# Editing a nanobody against a bacterial heme-binding protein

The starting design is a nanobody (VHH) that sits against a bacterial heme-binding protein using all three of its binding loops, CDR1 to CDR3. All structures and outcomes here are computed predictions, not measurements, and real binding may differ.

Target: MMISLDLAKQLTSIAIKQAEQQEFNICVSVVDLAGLLVHFQRMDDAPLGAIDVAVKKARTAALFQTNSAELGTMAKPGGAIYTLEATNGGLISFGGGVMIRNEQGKVIGAIGVAGATLEADEAIAQFAVQQ

Starting nanobody: QVQLQESGGGLVQPGGSLRLSCTASESIYNLYLMGWYRQISGKERELVARISIDSGRTDYSDSVKGRFTITRDNTKNTVYLQMNSLKRGDTAVYYCNAKKTFLVKDYEIWGQGTQVTVSS

Numbering is sequential along each chain, with no antibody scheme. CDR3 lies along the target's Phe64, Gln65 and Thr66 and reaches the helix carrying Glu70 and Met74. CDR2 forms salt bridges with target Arg101 and Glu103, while CDR1 touches both regions and the helix bearing Gln126 and Gln130. Each candidate is made from the running best, initially this design, and its edits carry forward only if it takes that place.

## The region around target Arg101 and its flanks

The first candidate is Arg57→Ser/Asp106→Glu. In CDR2, Arg57 pairs with target Glu103, while Asp106 in CDR3 has no stable partner. The candidate scores below the start. It cannot be placed reliably on the target, possibly because serine gives up the salt bridge.

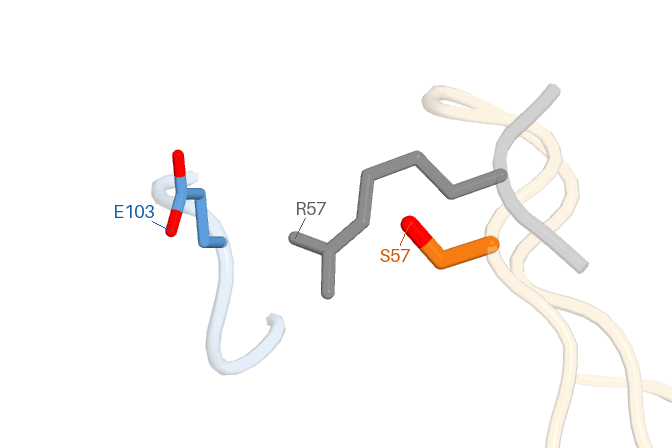
Arg57→Ser beside target Glu103, with the old side chain gray, the new one orange and the target residue blue. These views use one predicted model apiece and draw its polar contacts as dashes; the discussion ignores those that don't recur across predictions.

Tyr32→Leu/Ile53→Glu replaces a CDR1 ring resting on target Arg101 and Gly105 and a CDR2 residue that grazes Gln130. The pair is predicted to be deleterious. Its placement is uncertain, but leucine may be a poor substitute for a flat ring against arginine.

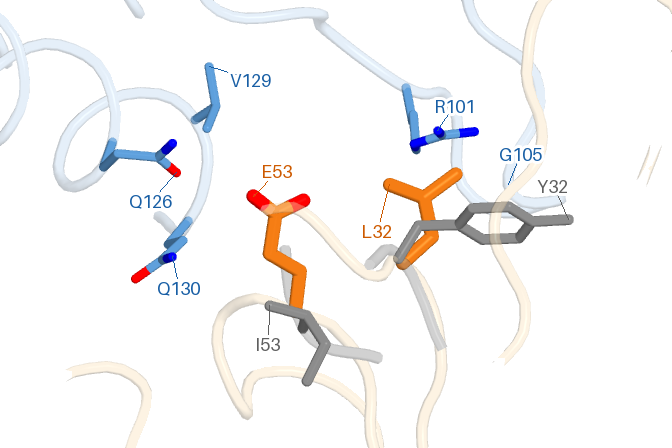
Tyr32→Leu/Ile53→Glu, overlaid on the earlier pose, near target Arg101, Gly105 and Gln130.

Tyr32→Gln/Ile53→Thr offers those same target residues two uncharged polar side chains. It underperforms in silico, with no dependable binding geometry. Since no charge is added this time, the shared loss of tyrosine or isoleucine is a simpler explanation for both results.

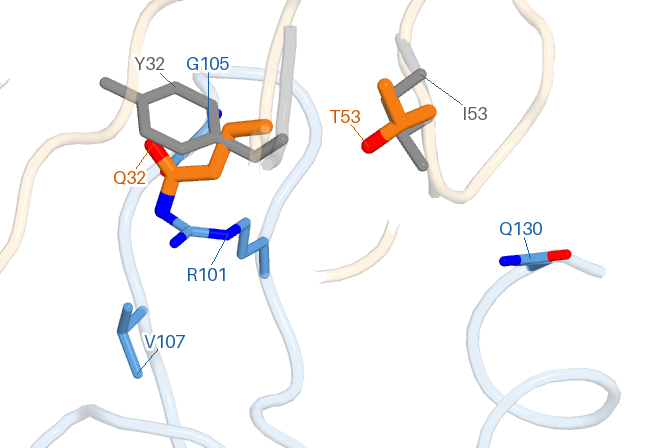
Tyr32→Gln/Ile53→Thr, overlaid on the earlier pose, near target Arg101, Gly105 and Gln130.

In Tyr29→Leu/Asp54→Glu, the original CDR1 tyrosine lies against target Gln126 and Gln130 and bonds to Asn67 through its backbone. The CDR2 aspartate pairs with Arg101. These edits are predicted to impair binding, and the new contacts are unresolved. Both keep the original charge, so size or shape may be responsible.

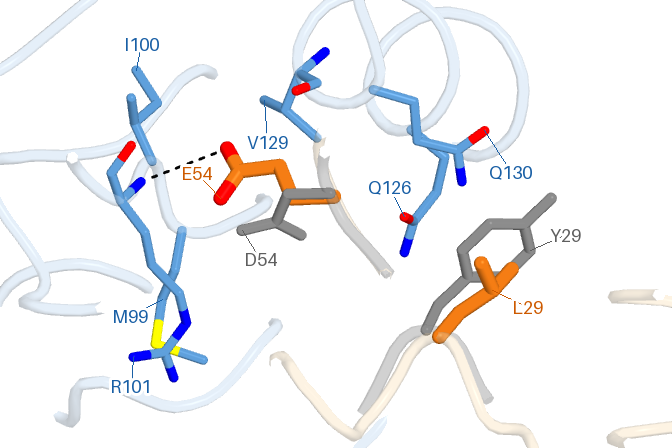
Tyr29→Leu/Asp54→Glu with target Arg101, Gln126 and Gln130.

Thr101→Glu/Asp106→Trp alters CDR3, where the binder's Thr101 hydrogen-bonds to the target's Arg101 and Asp106 makes no lasting contact. The result scores below the running best and lacks a trustworthy pose. Glutamate near arginine looks attractive, but a salt bridge needs suitable geometry, and the bulky tryptophan could also disturb the loop.

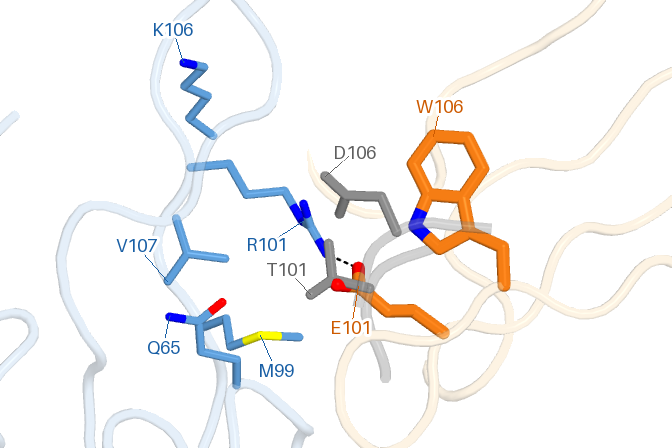
Thr101→Glu/Asp106→Trp with target Gln65, Met99 and Arg101.

Tyr29→Thr/Tyr32→Trp shrinks the CDR1 residue on target Gln126 and Gln130 and enlarges the one on Arg101 and Gly105. The combination is predicted to be deleterious. No clear arrangement emerges, so contacts cannot explain why.

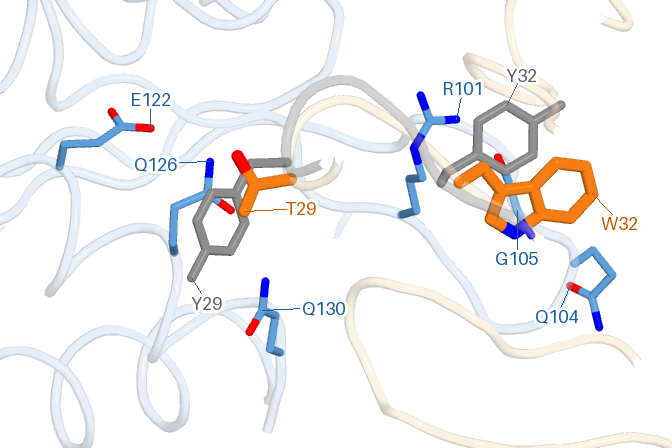
Tyr29→Thr/Tyr32→Trp, overlaid on the earlier pose, near target Arg101, Gly105, Gln126 and Gln130.

## The target's Met99 strand and Phe64 patch

Asp54→Tyr/Val104→Phe puts rings in CDR2 and CDR3. Asp54 pairs with target Arg101, while Val104 touches Gln65 and shares a backbone hydrogen bond with Phe64. The candidate underperforms in silico and has no well-defined pose. Either ring may fit poorly, or the lost salt bridge may go uncompensated.

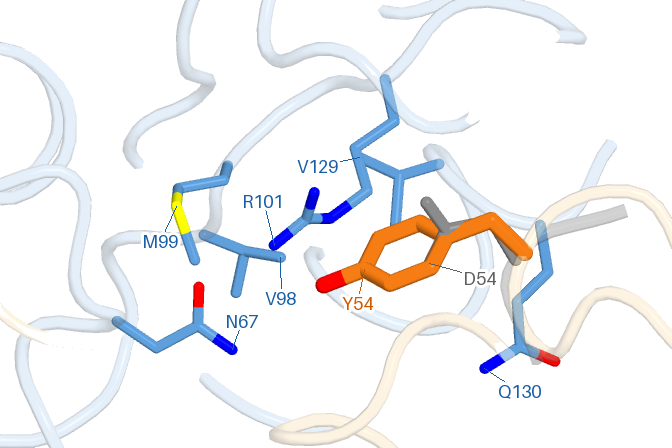
Asp54→Tyr with target Met99, Arg101 and Val129.

Asp54→Gln/Val104→Tyr changes the same two contacts, using an amide and a hydroxyl-bearing ring. It scores far above the start and becomes the running best. Gln54 hydrogen-bonds to the backbone of target Met99 and Arg101 and lies against Arg101 and Val129. Tyr104 bonds to the backbone of Leu63 instead of Phe64 and covers Leu63, Phe64 and Gln65. An amide both donates and accepts hydrogen bonds, which plausibly suits exposed strand backbone, though either edit could drive the gain.

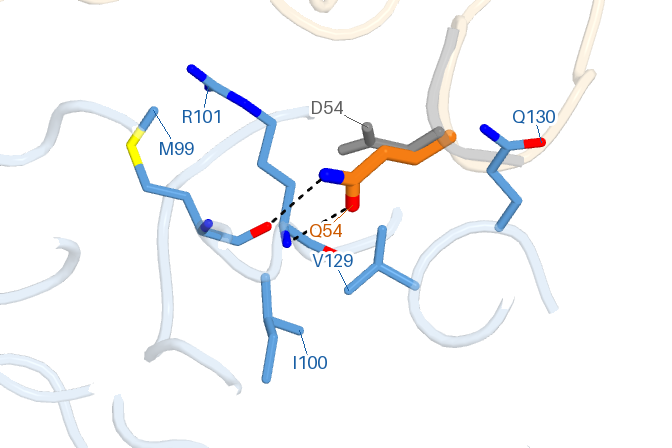
Asp54→Gln with target Met99, Arg101 and Val129.

## The CDR3 tip and neighboring loops

Glu26→Ser/Leu103→Phe removes a CDR1 negative charge near target Glu70 and enlarges a CDR3 residue that touches Phe64 and makes backbone hydrogen bonds with Phe64 and Thr66. The pair is predicted to be neutral and is not kept. Phe103 retains those bonds and reaches Leu71 and Met74, Ser26 has no regular partner, and binder Asn30 gains a bond to Asn67. The contacts do not explain why this brings no advantage.

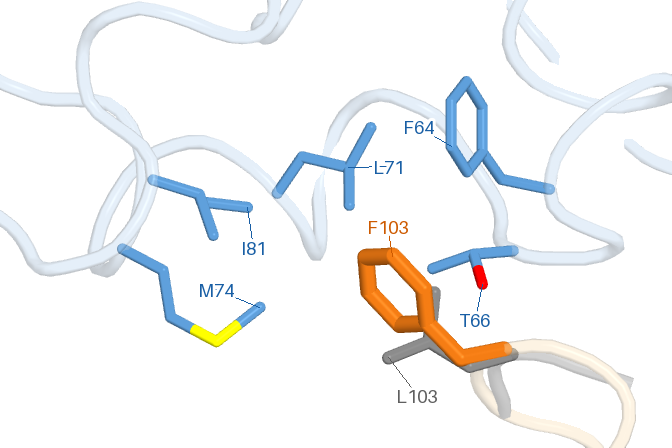
Leu103→Phe with target Phe64, Thr66, Leu71 and Met74.

Tyr32→His/Leu103→Tyr changes the side chains resting on target Arg101 and Phe64, respectively. It scores below the running best. His32 adds a hydrogen bond to Arg101 and Tyr103 preserves leucine's contacts, so the cause is not evident. A smaller ring at 32 or a hydroxyl near nonpolar surface at 103 might carry a cost.

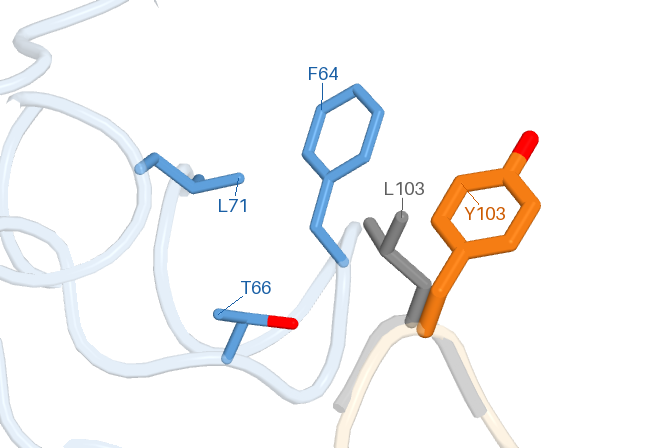
Leu103→Tyr with target Phe64, Thr66 and Leu71.

Phe102→Ile/Tyr104→Arg replaces two CDR3 rings, the first lying on target Thr66, Glu70 and Met74, the second on Leu63 through Gln65. The edits are predicted to impair binding severely, leaving no reliable pose. Reduced packing and a new charge beside hydrophobic residues are both plausible causes.

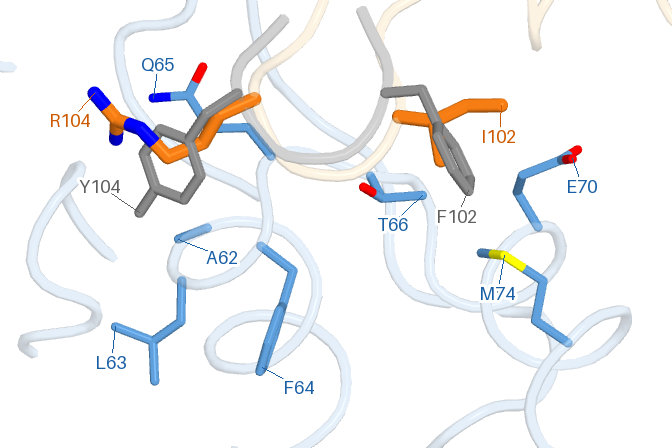
Phe102→Ile/Tyr104→Arg with target Leu63, Phe64, Thr66, Glu70 and Met74.

In Gln54→Ile/Thr101→Glu, both outgoing residues hydrogen-bond to target Arg101, and Gln54 also bonds to Met99. This candidate scores far below the running best and cannot be positioned with confidence. Isoleucine's side chain cannot make glutamine's bonds, but Thr101→Glu has now appeared in two losing candidates and may contribute.

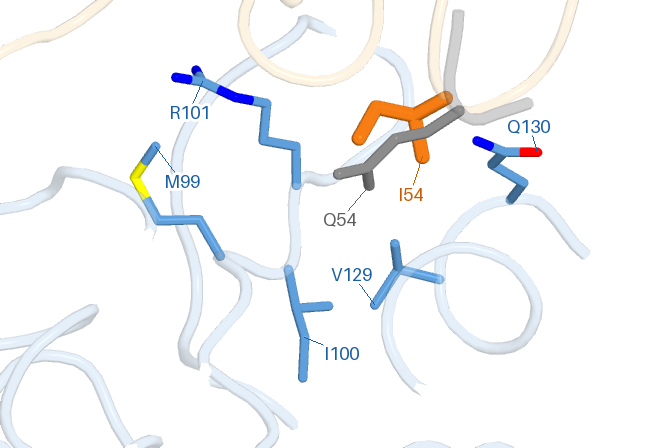
Gln54→Ile with target Met99, Arg101 and Val129.

Tyr29→Glu/Phe102→Trp places an acid where tyrosine meets target Gln126 and Gln130, and a larger ring where phenylalanine meets Thr66, Glu70 and Met74. It is predicted to be strongly deleterious, with its placement in doubt. Both replacements of Phe102 accompany large losses, suggesting a shape-sensitive site, although neither is tested alone.

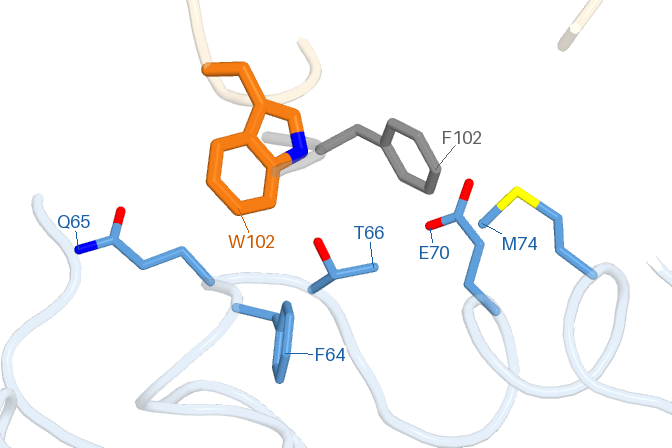
Phe102→Trp, overlaid on the earlier pose, near target Thr66, Glu70 and Met74.

Gln54→Ser/Tyr104→Ala shortens the side chains bonded to the target backbone at Met99, Arg101 and Leu63. It underperforms in silico. Ser54 only brushes Arg101 and Val129 through Gln131, and Ala104 touches just Gln65, although binder Tyr32 regains Gly105. The short side chains probably lack the reach to maintain the bonds and packing.

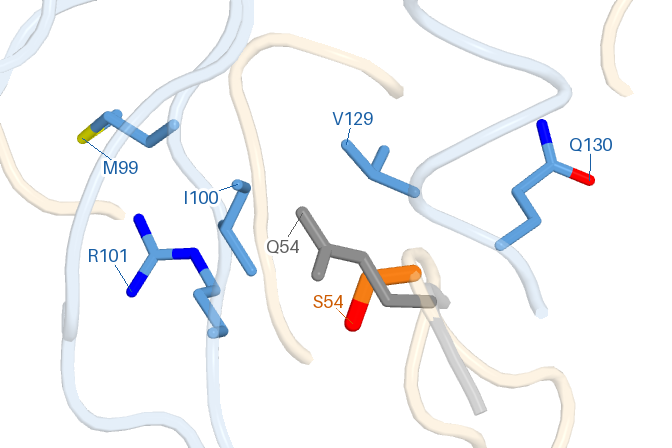
Gln54→Ser with target Met99, Arg101 and Val129.

## CDR1 and the target's Phe64 patch

Tyr29→Asn/Tyr104→Leu exchanges the ring on target Gln126 and Gln130 for an amide, and the ring on Leu63 through Gln65 for a branched nonpolar chain. It outperforms the running best in silico and replaces it. Asn29 touches Gln126, hydrogen-bonds to Gln130 and restores the starting backbone bond to Asn67, while binder framework residue Asn74 loses its bond to Gln130. Leu104 rests on Phe64 and Gln65 and recovers backbone pairing with Phe64. Either set of bonds may account for the gain, and tyrosine's bond to Leu63 appears dispensable.

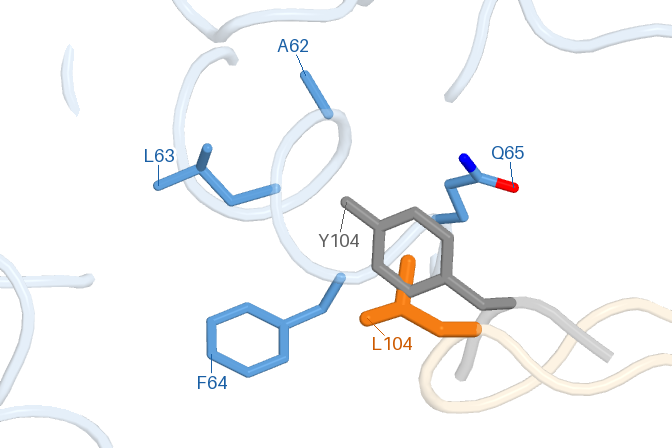
Tyr104→Leu with target Leu63, Phe64 and Gln65.

Leu31→Phe/Leu103→Met changes a CDR1 residue with no persistent target contact and the CDR3 leucine that engages Phe64 and Thr66. The pair is predicted to improve binding and is carried forward. Met103 loses backbone pairing with Phe64 but still rests against it, keeps the Thr66 bond and reaches Leu71. Flexible methionine may fit this surface well, but reaching Leu71 is an incomplete explanation, since Phe103 does so in a neutral candidate. Phe31 finds no stable partner, though it could help shape its loop.

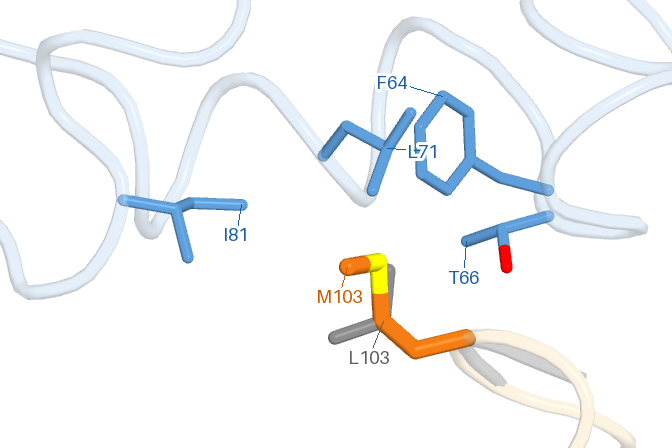
Leu103→Met with target Phe64, Thr66 and Leu71.

## The whole interface

The best design overall carries Tyr29→Asn/Leu31→Phe/Asp54→Gln/Leu103→Met/Val104→Leu. It scores far above the start, and its interface is predicted with moderate confidence.

Final nanobody: QVQLQESGGGLVQPGGSLRLSCTASESINNFYLMGWYRQISGKERELVARISIQSGRTDYSDSVKGRFTITRDNTKNTVYLQMNSLKRGDTAVYYCNAKKTFMLKDYEIWGQGTQVTVSS

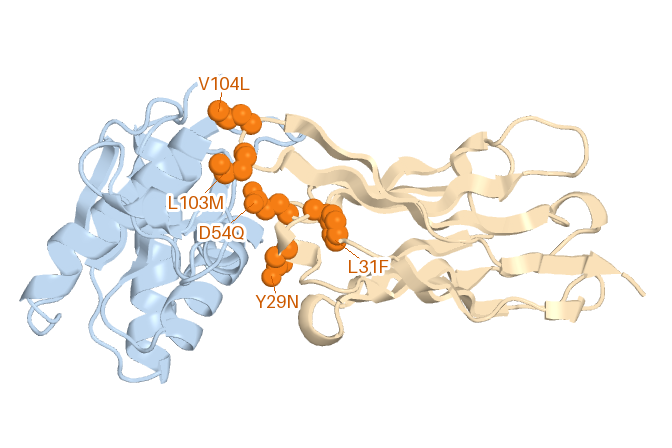
The final complex, with the target pale blue, the binder pale orange and side chains that differ from the start as orange spheres.

Because every candidate pairs two edits, preferences at single positions remain inferences. In CDR3, the predictions favor a hydrophobic run: Phe102 against target Thr66, Glu70 and Met74, flexible Met103 against Phe64 and Leu71, and medium-sized Leu104 pairing its backbone with Phe64. Elsewhere they favor amides, with Gln54 reaching the target's strand backbone and Asn29 bonding to Gln130. They also favor keeping binder Tyr32 and Thr101 at target Arg101, and Arg57 opposite Glu103. The salt bridge from binder Lys100 to Glu70 persists but is untested.

The predictions argue against resizing Phe102, replacing Tyr32, trimming 54 and 104 together, or introducing glutamate at 29 or 101 or arginine at 104. Overall, they favor a binder with closely fitted nonpolar side chains around target Phe64 and neutral hydrogen-bonding groups long enough to reach the backbone at Met99 and Arg101.